Client: What surface does this 77-residue minibinder cover? The target is a polymerase beta nucleotidyltransferase domain-containing protein from Candidatus Woesearchaeota.

Target sequence: MDTGTAFTIQVKISHIVFAKRLIAKFKYNLNIGYNNPMMITMKQLFQERKARKIFGKKEVEIILKQLENMPLTQSEKNRLSRDIRPKLEFIRELSQFKDEFRLEKNQSNKKLMESAVAEILNDELKDRIHAVLLFGSFADNTSTPHSDIDLCVVFDKDITAREATLFRMRVLGRVPEKVDVQVFNALPQKIKVEIAKNHRVLFRAGAYDNVLFTIRHIKDQDYFIRMRDIFGAEA

Starting binder: SKYSIEEDPEERILTVTAEPDGLEDAYFEMQRRVDELRASGEDDEDREARINAYREAMPFVLQEIARRRREERRRRQ

The predicted pose of the binder on its target:
């Protein structure tokens, strides 16, 4: 029954600044993307429990022997050539199709994403849309069940702040609450850079070039950082 | 009017109130005030705190607009 009542919100006027959702998503993605993990060795990989889901116990033993340059019996050599190597070759070939085997939950989220894109492309401004991008945790495959699906619409350069806001009002009312829709053109420069660094294209107009888009907005990172260093040190 | 946007400098609270048909106008007025504050040129911590309060409140107004539009569409089904 809230549709017919007045809305009220109170916010404290304070020195502390929080752009909670976008900054939190940015910090999370940045930390994951800039970690420098140790390169895993094949020996370490085959010591993990998941190796036994693909290879039998004896097969794993033979693989580890081979990796450690230990002598193999003729029976072990035969199994390596007849069983283990063909399995590895098949896995290598299958890996190019890994996206076909996403979890059931990812299939549900894929349908939500597709439905949201359809609503975006059904808007009155559809002919001015250059691209729809997925960013945030779903673009990084770091999503949890509580993560929002973050979409970003790229319009032509002539879109105004008012048009962008009205677009968001129309579309957010037509998509599920789990889906957040941003307008790239109206985002802060810092956020534009982070989206450009890590996104997936869900829709593109024929003239849209994602490589040029990405390069254009990543190059602005150095300028933004230099301006902060020059002026922010006085704060 | 269909909305009010009040700053209380003593209590340091921004209060936004809007009737259902005033939520969009309230959002755009908040945007206008942020633009005006940014254009003022004053080197003022109070100015930045006020801008941040508006920027914190604006998403909640937008979420409320979206929530009401989803409810209205649900009732038609």
């Amino acid at each position: 029954m809230d549709t017919g009542t007045a809305f009220t919100i109170q916010v404290k006027i304070s020195h502390i600044v929080f752009a909670k959702r976008l900054i939190a998503k940015f910090k999370y993605n940045l930390n994951i993307g800039y970690n420098n993990p140790m390169m895993i060795t094949m020996k370490q990989l085959f010591q993990e429990r998941k190796a036994r889901k693909i290879f039998g116990k004896k097969e794993v033993e033979i693989i580890l022997k081979q990796l450690e340059n230990m002598p193999l019996t003729q029976s072990e050599k035969n199994r390596l050539s007849r069983d283990i190597r063909p399995k590895l070759e098949f896995i290598r070939e299958l890996s190019q199709f890994k996206d076909e085997f996403r979890l059931e939950k990812n299939q549900s989220n894929k349908k939500l994403m597709e439905s949201a894109v359809a609503e975006i492309l059904n808007d009155e401004l559809k002919d001015r849309i250059h691209a729809v991008l997925l960013f945030g945790s779903f673009a990084d495959n770091t999503s949890t069940p509580h993560s929002d699906i973050d979409l970003c619409v790229v319009f032509d350069k002539d879109i105004t702040a008012r048009e962008a806001t009205l677009f968001r009002m129309r579309v957010l009312g037509r998509v599920p609450e789990k889906v957040d829709v941003q307008v790239f053109n109206a985002l802060p420069q810092k956020i534009k850079v982070e989206i450009a660094k890590n996104h997936r294209v869900l829709f593109r107009a024929g003239a849209y070039d994602n490589v040029l888009f990405t390069i254009r907005h990543i190059k602005d990172q150095d300028y933004f950082i230099r301006m902060r260093d020059i002026f922010g040190a006085e704060a | 009017s269909k909305y009010s946007i009040e700053e209380d400098p003593e209590e340091r609270i921004l209060t936004v109130t809007a009737e259902p048909d005033g939520l969009e106008d309230a959002y755009f007025e908040m945007q206008r005030r942020v633009d005006e504050l940014r254009a003022s040129g004053e080197d003022d911590e109070d100015r930045e705190a006020r801008i941040n309060a508006y920027r914190e409140a604006m998403p909640f107004v937008l979420q409320e607009i979206a929530r009401r539009r989803r409810e209205e569409r649900r009732r038609r089904q």

Consultant: It covers two patches. Its second strand pairs with the target's Phe7 to Ile13 stretch, and its two helices reach both that stretch and a target helix around Met169. All structures and binding changes here are computed, not measured.

Client: Evaluate swapping the binder's alanine 57 to tryptophan, isoleucine 65 to tryptophan, alanine 66 to histidine and arginine 69 to isoleucine.

Consultant: Predicted affinity falls sharply. Originally, binder Ile65 and Arg69 meet target Met169, and Ala66 meets target Leu172. The variant cannot be placed reliably, so crowding is only a guess.

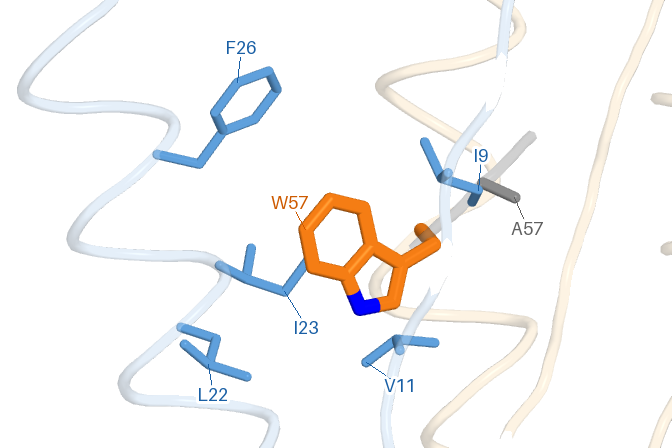
Alanine 57 to tryptophan near target Ile9 and Val11, with the old side chain gray, the new orange and target residues blue. Here and below, any dashes link polar atoms that lie close in one sampled model; only those that persist from model to model count as bonds in the text.

Client: Do glutamate 6 to glutamine, phenylalanine 60 to leucine and isoleucine 65 to threonine improve affinity?

Consultant: No, predicted affinity is about unchanged. Binder Leu60 still covers target Ile9, Thr65 only grazes target Met169, and position 6 stays off the interface. New contacts with target Thr3 and His15 may compensate.

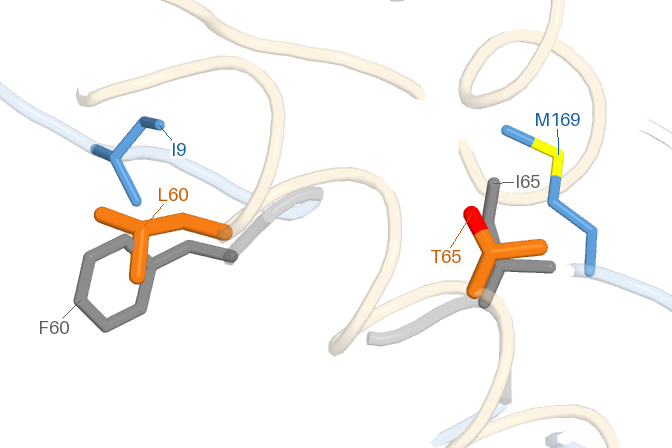
Phenylalanine 60 to leucine and isoleucine 65 to threonine, with target Ile9 and Met169.

Client: Assume glutamate 7 to aspartate, valine 16 to arginine, phenylalanine 60 to alanine and isoleucine 65 to threonine. Does binding drop?

Consultant: Yes, it is predicted to drop steeply, and no reliable complex emerges. Binder Val16 and Phe60 normally cover target Ile9, so adding charge and removing a ring plausibly spoil that hydrophobic patch.

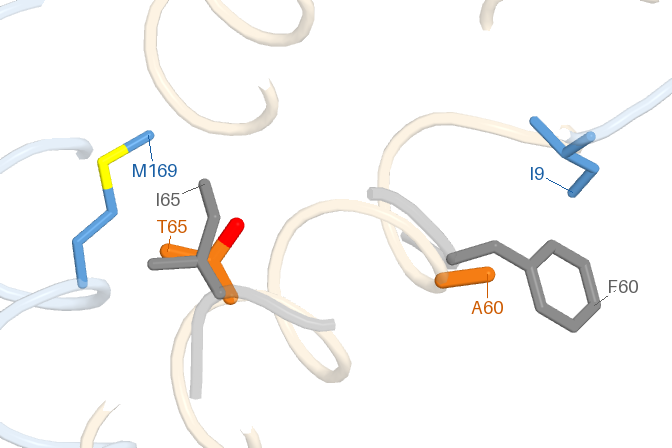
Phenylalanine 60 to alanine and isoleucine 65 to threonine, overlaid on the earlier pose beside target Ile9 and Met169.

Client: Gain, loss or no change from leucine 62 to phenylalanine, alanine 66 to isoleucine and arginine 73 to histidine?

Consultant: A large predicted gain, making this the best design so far. Phe62 keeps target Met169 and Leu172 and adds Thr165 and Arg168, while Ile66 extends from target Leu172 to Met169. His73 stays against target Arg174 without the backbone hydrogen bond, and binder Arg70 gains a salt bridge to target Glu177. Fuller hydrophobic packing probably helps, though no swap is isolated.

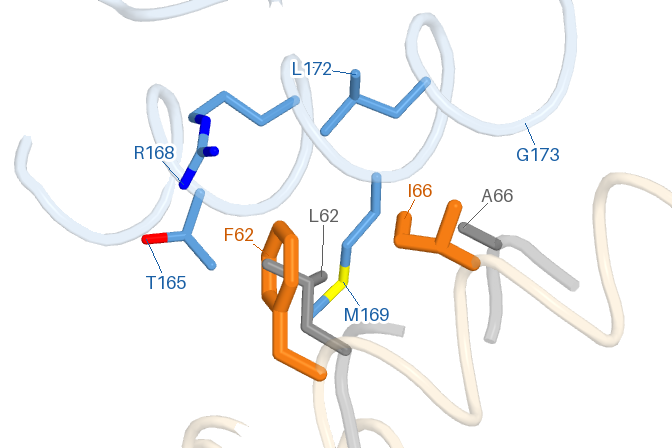
Leucine 62 to phenylalanine and alanine 66 to isoleucine, with target Thr165, Arg168, Met169 and Leu172.

Client: Do proline 59 to glutamate, phenylalanine 60 to leucine, glutamate 71 to alanine and histidine 73 to tyrosine reduce binding?

Consultant: No, predicted binding increases, and this becomes the best design so far. Leu60 retains target Ile9, Tyr73 retains target Arg174, and Ala71 lets go of target Thr3, which hardly explains a gain. Position 59 has no steady partner, but removing proline may stabilize the binder's helix.

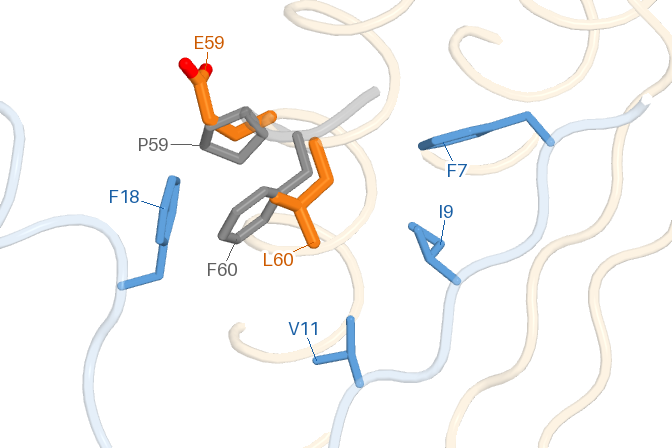
Phenylalanine 60 to leucine and proline 59 to glutamate, with target Phe7, Ile9 and Val11.

Client: Tell me plainly whether leucine 14 to isoleucine, phenylalanine 28 to tyrosine and alanine 57 to leucine help or harm.

Consultant: They greatly harm predicted binding. Tyr28 keeps target Arg162 but loses Thr165 and Leu166. Leu57 presses on the target strand that alanine only brushed, and binder Thr15 loses its hydrogen bond to target Gln10, suggesting crowding.

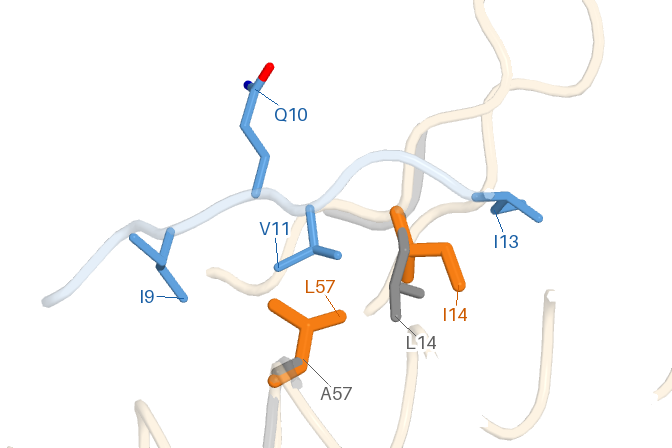
Leucine 14 to isoleucine and alanine 57 to leucine, with target Ile9, Gln10, Val11 and Ile13.

Client: Evaluate leucine 14 to tyrosine, alanine 57 to tryptophan and arginine 69 to asparagine.

Consultant: Predicted affinity decreases. Tyr14 and Trp57 add packing along the target strand, but binder Arg12 loses a hydrogen bond to target Ile13. Asn69 trades packing against target Met169 for a backbone hydrogen bond. The added bulk may disturb the fit.

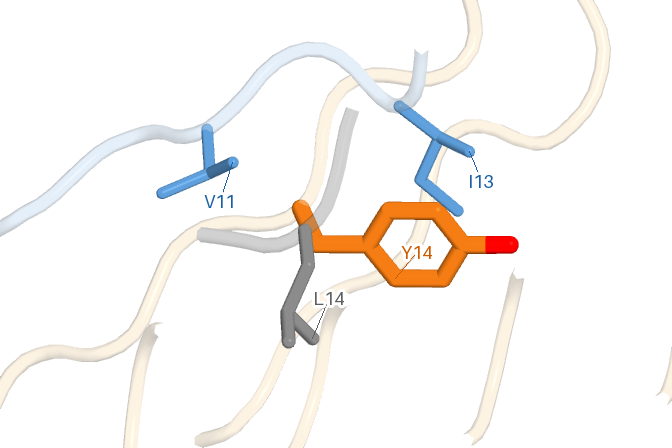
Leucine 14 to tyrosine, with target Val11 and Ile13.

Client: Do alanine 49 to methionine, isoleucine 65 to tyrosine and arginine 68 to glutamine raise affinity?

Consultant: No, modelled affinity is much lower. Met49 adds target His15 and Tyr65 keeps target Met169, but Gln68 loses the hydrogen bond to target Thr5. Binder Arg69 also leaves target Met169 and sits near target Arg174, where like charges may repel.

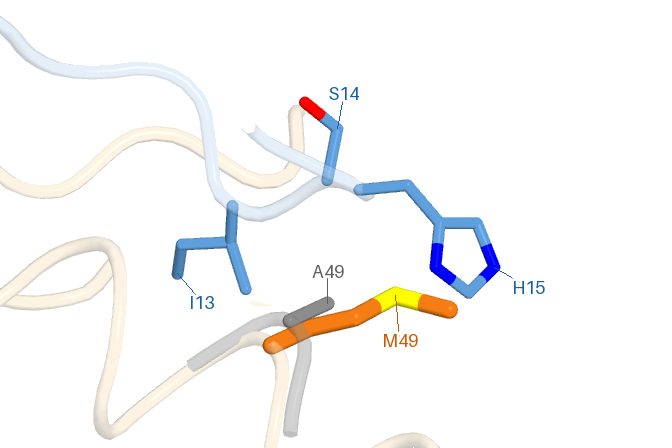
Alanine 49 to methionine, with target Ile13, Ser14 and His15.

Client: Suppose leucine 14 to isoleucine, glutamate 29 to aspartate, glutamate 56 to leucine and isoleucine 66 to glutamate. Does binding fall?

Consultant: Yes, the predicted fall is large. Glu66 loses target Met169 and brings negative charge beside target Leu172 and Asp180, a likely mismatch. Ile14 adds target Ile13, Leu56 keeps the same partners, and position 29 remains uninvolved.

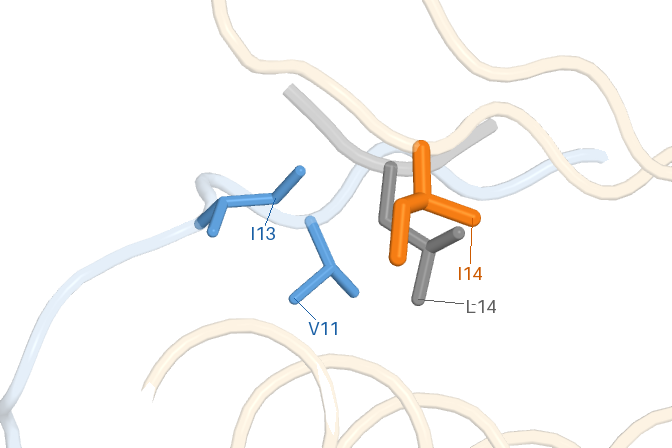
Leucine 14 to isoleucine, with target Val11 and Ile13.

Client: Gain, loss or no change from leucine 23 to phenylalanine, alanine 57 to arginine and glutamate 64 to lysine?

Consultant: A large predicted loss. Positions 23 and 64 still touch target Phe7. Arg57 bonds to target Val11's backbone and meets target Ile9, which binder Val16 loses. A long, charged side chain may intrude on the paired strands.

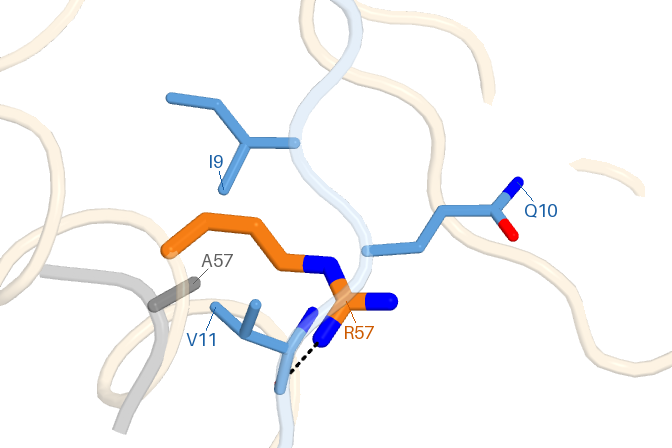
Alanine 57 to arginine, with target Ile9, Gln10 and Val11.

Client: Do valine 16 to tyrosine, glutamate 19 to phenylalanine, leucine 60 to valine and arginine 68 to glutamine weaken binding?

Consultant: Yes, predicted binding weakens. Tyr16 adds target Phe7, Phe19 covers target Gly4 through Ala6, and Val60 keeps target Ile9. Gln68 again forfeits the bond to target Thr5, which may outweigh the extra packing.

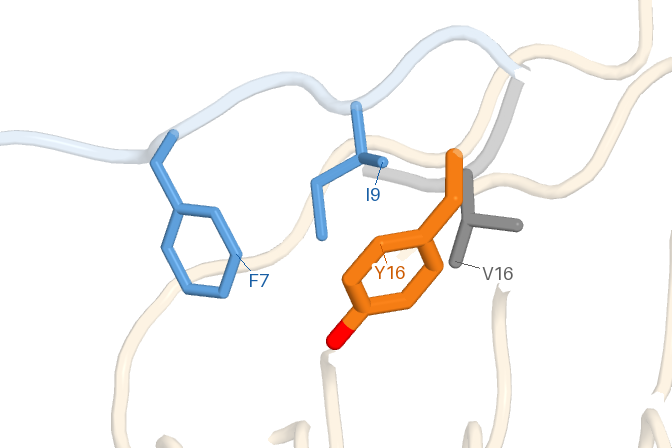
Valine 16 to tyrosine, with target Phe7 and Ile9.

Client: Plainly, do glutamate 59 to aspartate, glutamate 64 to phenylalanine and tyrosine 73 to aspartate help or harm?

Consultant: They harm predicted binding. Asp59 stays off the target and Phe64 keeps target Phe7, but the short Asp73 scarcely reaches target Arg174, where tyrosine rested. Binder Arg68 also loses its bond to target Thr5. Either loss could matter.

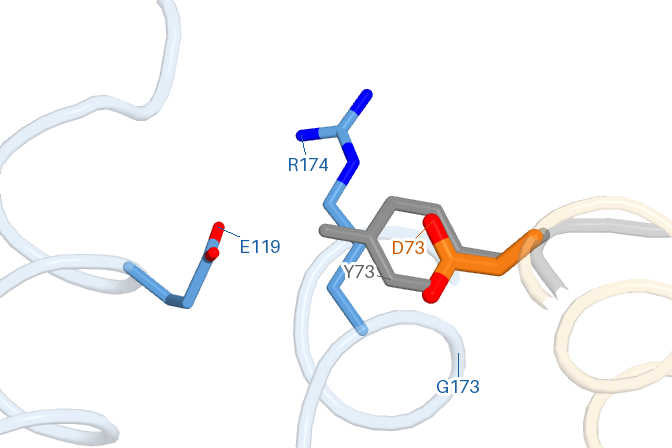
Tyrosine 73 to aspartate, with target Glu119, Gly173 and Arg174.

Client: Evaluate arginine 12 to proline, glutamate 24 to valine, alanine 49 to glutamate and arginine 50 to glutamate.

Consultant: No discernible effect on affinity is predicted, so none is kept. Pro12 loses one hydrogen bond to target Ile13 but preserves the backbone pairing, which may matter more. Val24 retains target Met169, Glu49 retains target Ser14, and position 50 stays marginal.

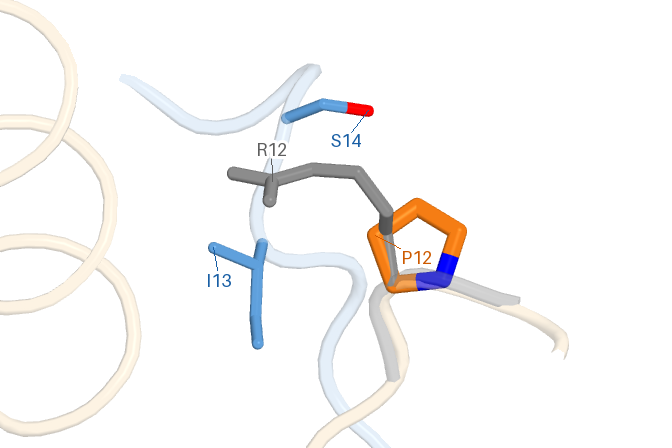
Arginine 12 to proline, with target Ile13 and Ser14.

Client: Is affinity gained from glutamate 7 to aspartate, glutamate 45 to arginine and arginine 50 to phenylalanine?

Consultant: No, computed affinity stays about level. Phe50 settles against target Ile13 as the shorter Asp7 withdraws, perhaps an even trade. Position 45 only skims target His15 with either charge.

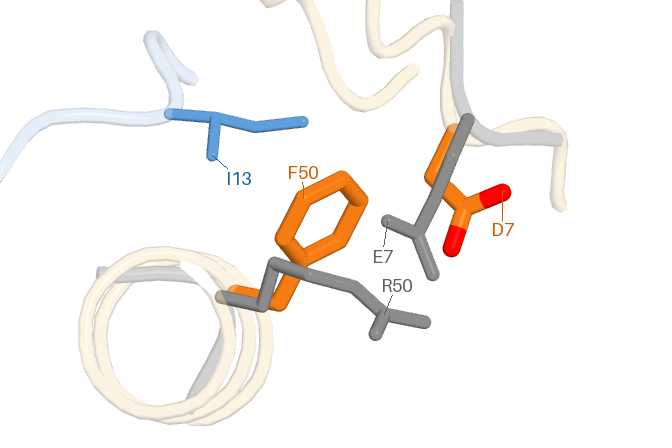
Arginine 50 to phenylalanine and glutamate 7 to aspartate, with target Ile13.

Client: Assume arginine 55 to histidine, arginine 69 to alanine and tyrosine 73 to arginine. Does binding drop?

Consultant: Yes, it is predicted to drop. Arg73 regains a bond to target Arg174's backbone, and position 55 remains uninvolved. However, binder Ala69 and Ile66 both lose target Met169, so thinner coverage there is a plausible cause.

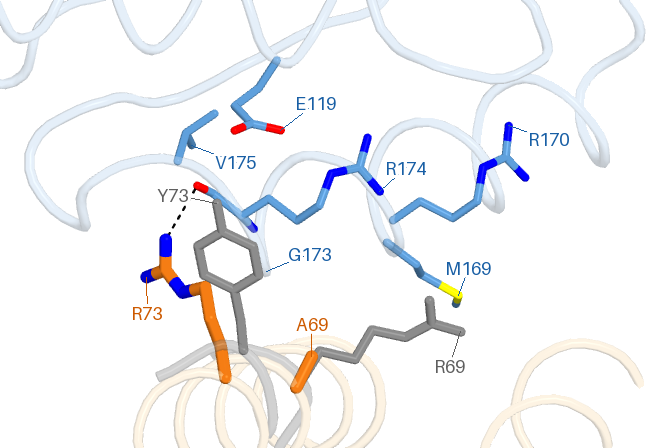
Tyrosine 73 to arginine and arginine 69 to alanine, with target Met169, Gly173 and Arg174.

Client: Gain, loss or no change from phenylalanine 28 to glycine, alanine 49 to glutamate and asparagine 52 to methionine?

Consultant: A heavy predicted loss. Met52 picks up target Phe18, but Gly28 abandons target Arg162, Thr165 and Leu166 and may loosen its own helix. Since Glu49 is tolerated in an earlier step, the missing ring is the likeliest cause.

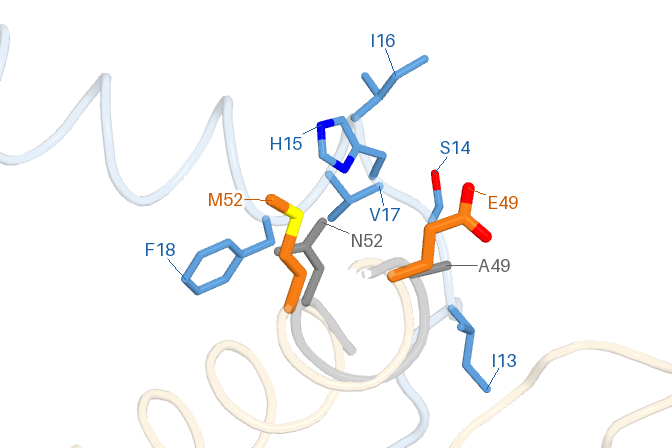
Alanine 49 to glutamate and asparagine 52 to methionine, with target Ile13, Ser14 and Phe18.

Client: Do isoleucine 13 to valine, alanine 49 to aspartate and glutamate 59 to aspartate reduce binding?

Consultant: No, predicted binding holds. Binder Val13 still meets target Gln10, Asp49 keeps target Ser14 while losing target Ile13, and Asp59 has no steady partner. These positions seem tolerant, but the swaps are not kept.

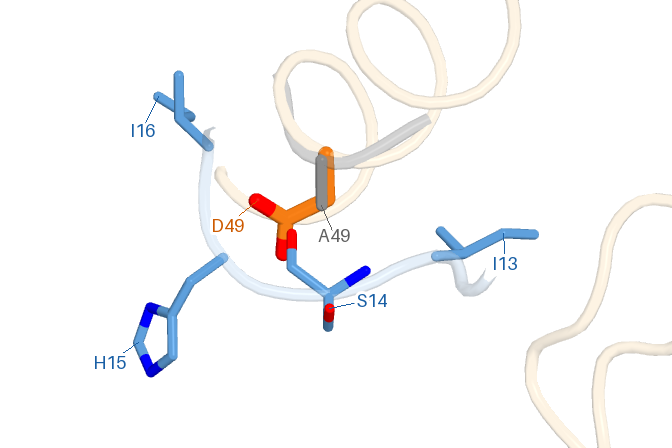
Alanine 49 to aspartate, with target Ile13, Ser14 and His15.

Client: Tell me whether isoleucine 13 to valine, alanine 18 to leucine, phenylalanine 28 to isoleucine and arginine 68 to leucine help or harm.

Consultant: They severely harm predicted binding. Val13 keeps target Gln10, and Leu18 adds packing against target Phe7 and Ile9, though binder Val16 loses the latter. Ile28 merely grazes target Arg162, and Leu68 cannot bond to target Thr5. All three losses echo earlier steps and may contribute.

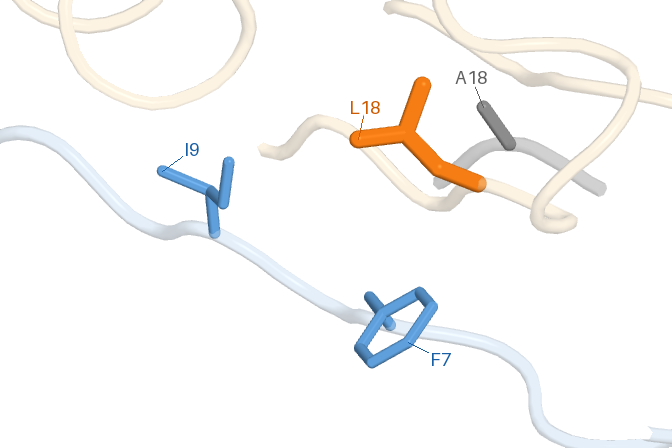
Alanine 18 to leucine, with target Phe7 and Ile9.

Client: Which design is best overall?

Consultant: The one from step five, carrying Glu59, Leu60, Phe62, Ile66, Ala71 and Tyr73. It is predicted to bind far better than the start, with a confidently modelled interface.

Final binder: SKYSIEEDPEERILTVTAEPDGLEDAYFEMQRRVDELRASGEDDEDREARINAYREAMELVFQEIIRRRRAEYRRRQ

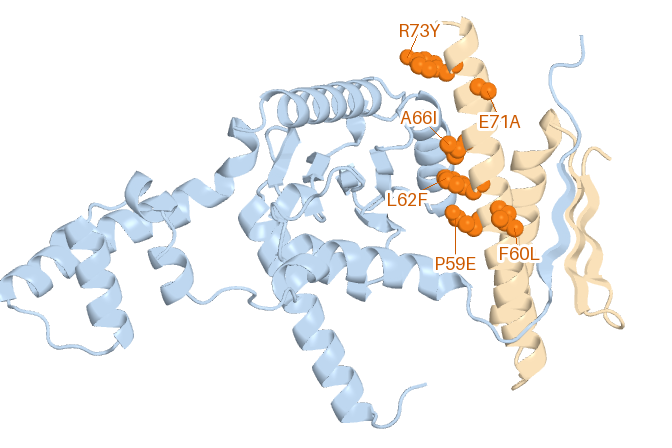
The final complex, with the target pale blue, the binder pale orange and side chains that differ from the start as orange spheres.

Client: What does this target want from a binder?

Consultant: The predictions favor backbone pairing through binder residues 12 to 18, with hydrophobic Val16 and Leu60 against target Ile9 and a small residue at binder position 57. Over the target helix, they favor the binder's aromatic Phe28 and Phe62, hydrophobic Ile66, long Arg69 and a ring at 73. Binder Arg68 supplies a hydrogen bond to target Thr5's backbone.

They disfavor bulk at binder position 57, an acid at 66 or 73, and replacing Phe28 or Arg68, while binder positions 13 and 50 look more forgiving. Because the swaps come in groups, these preferences are inferences. Extra contacts generally fail to improve predicted binding when they come at the cost of the fit along the target strand.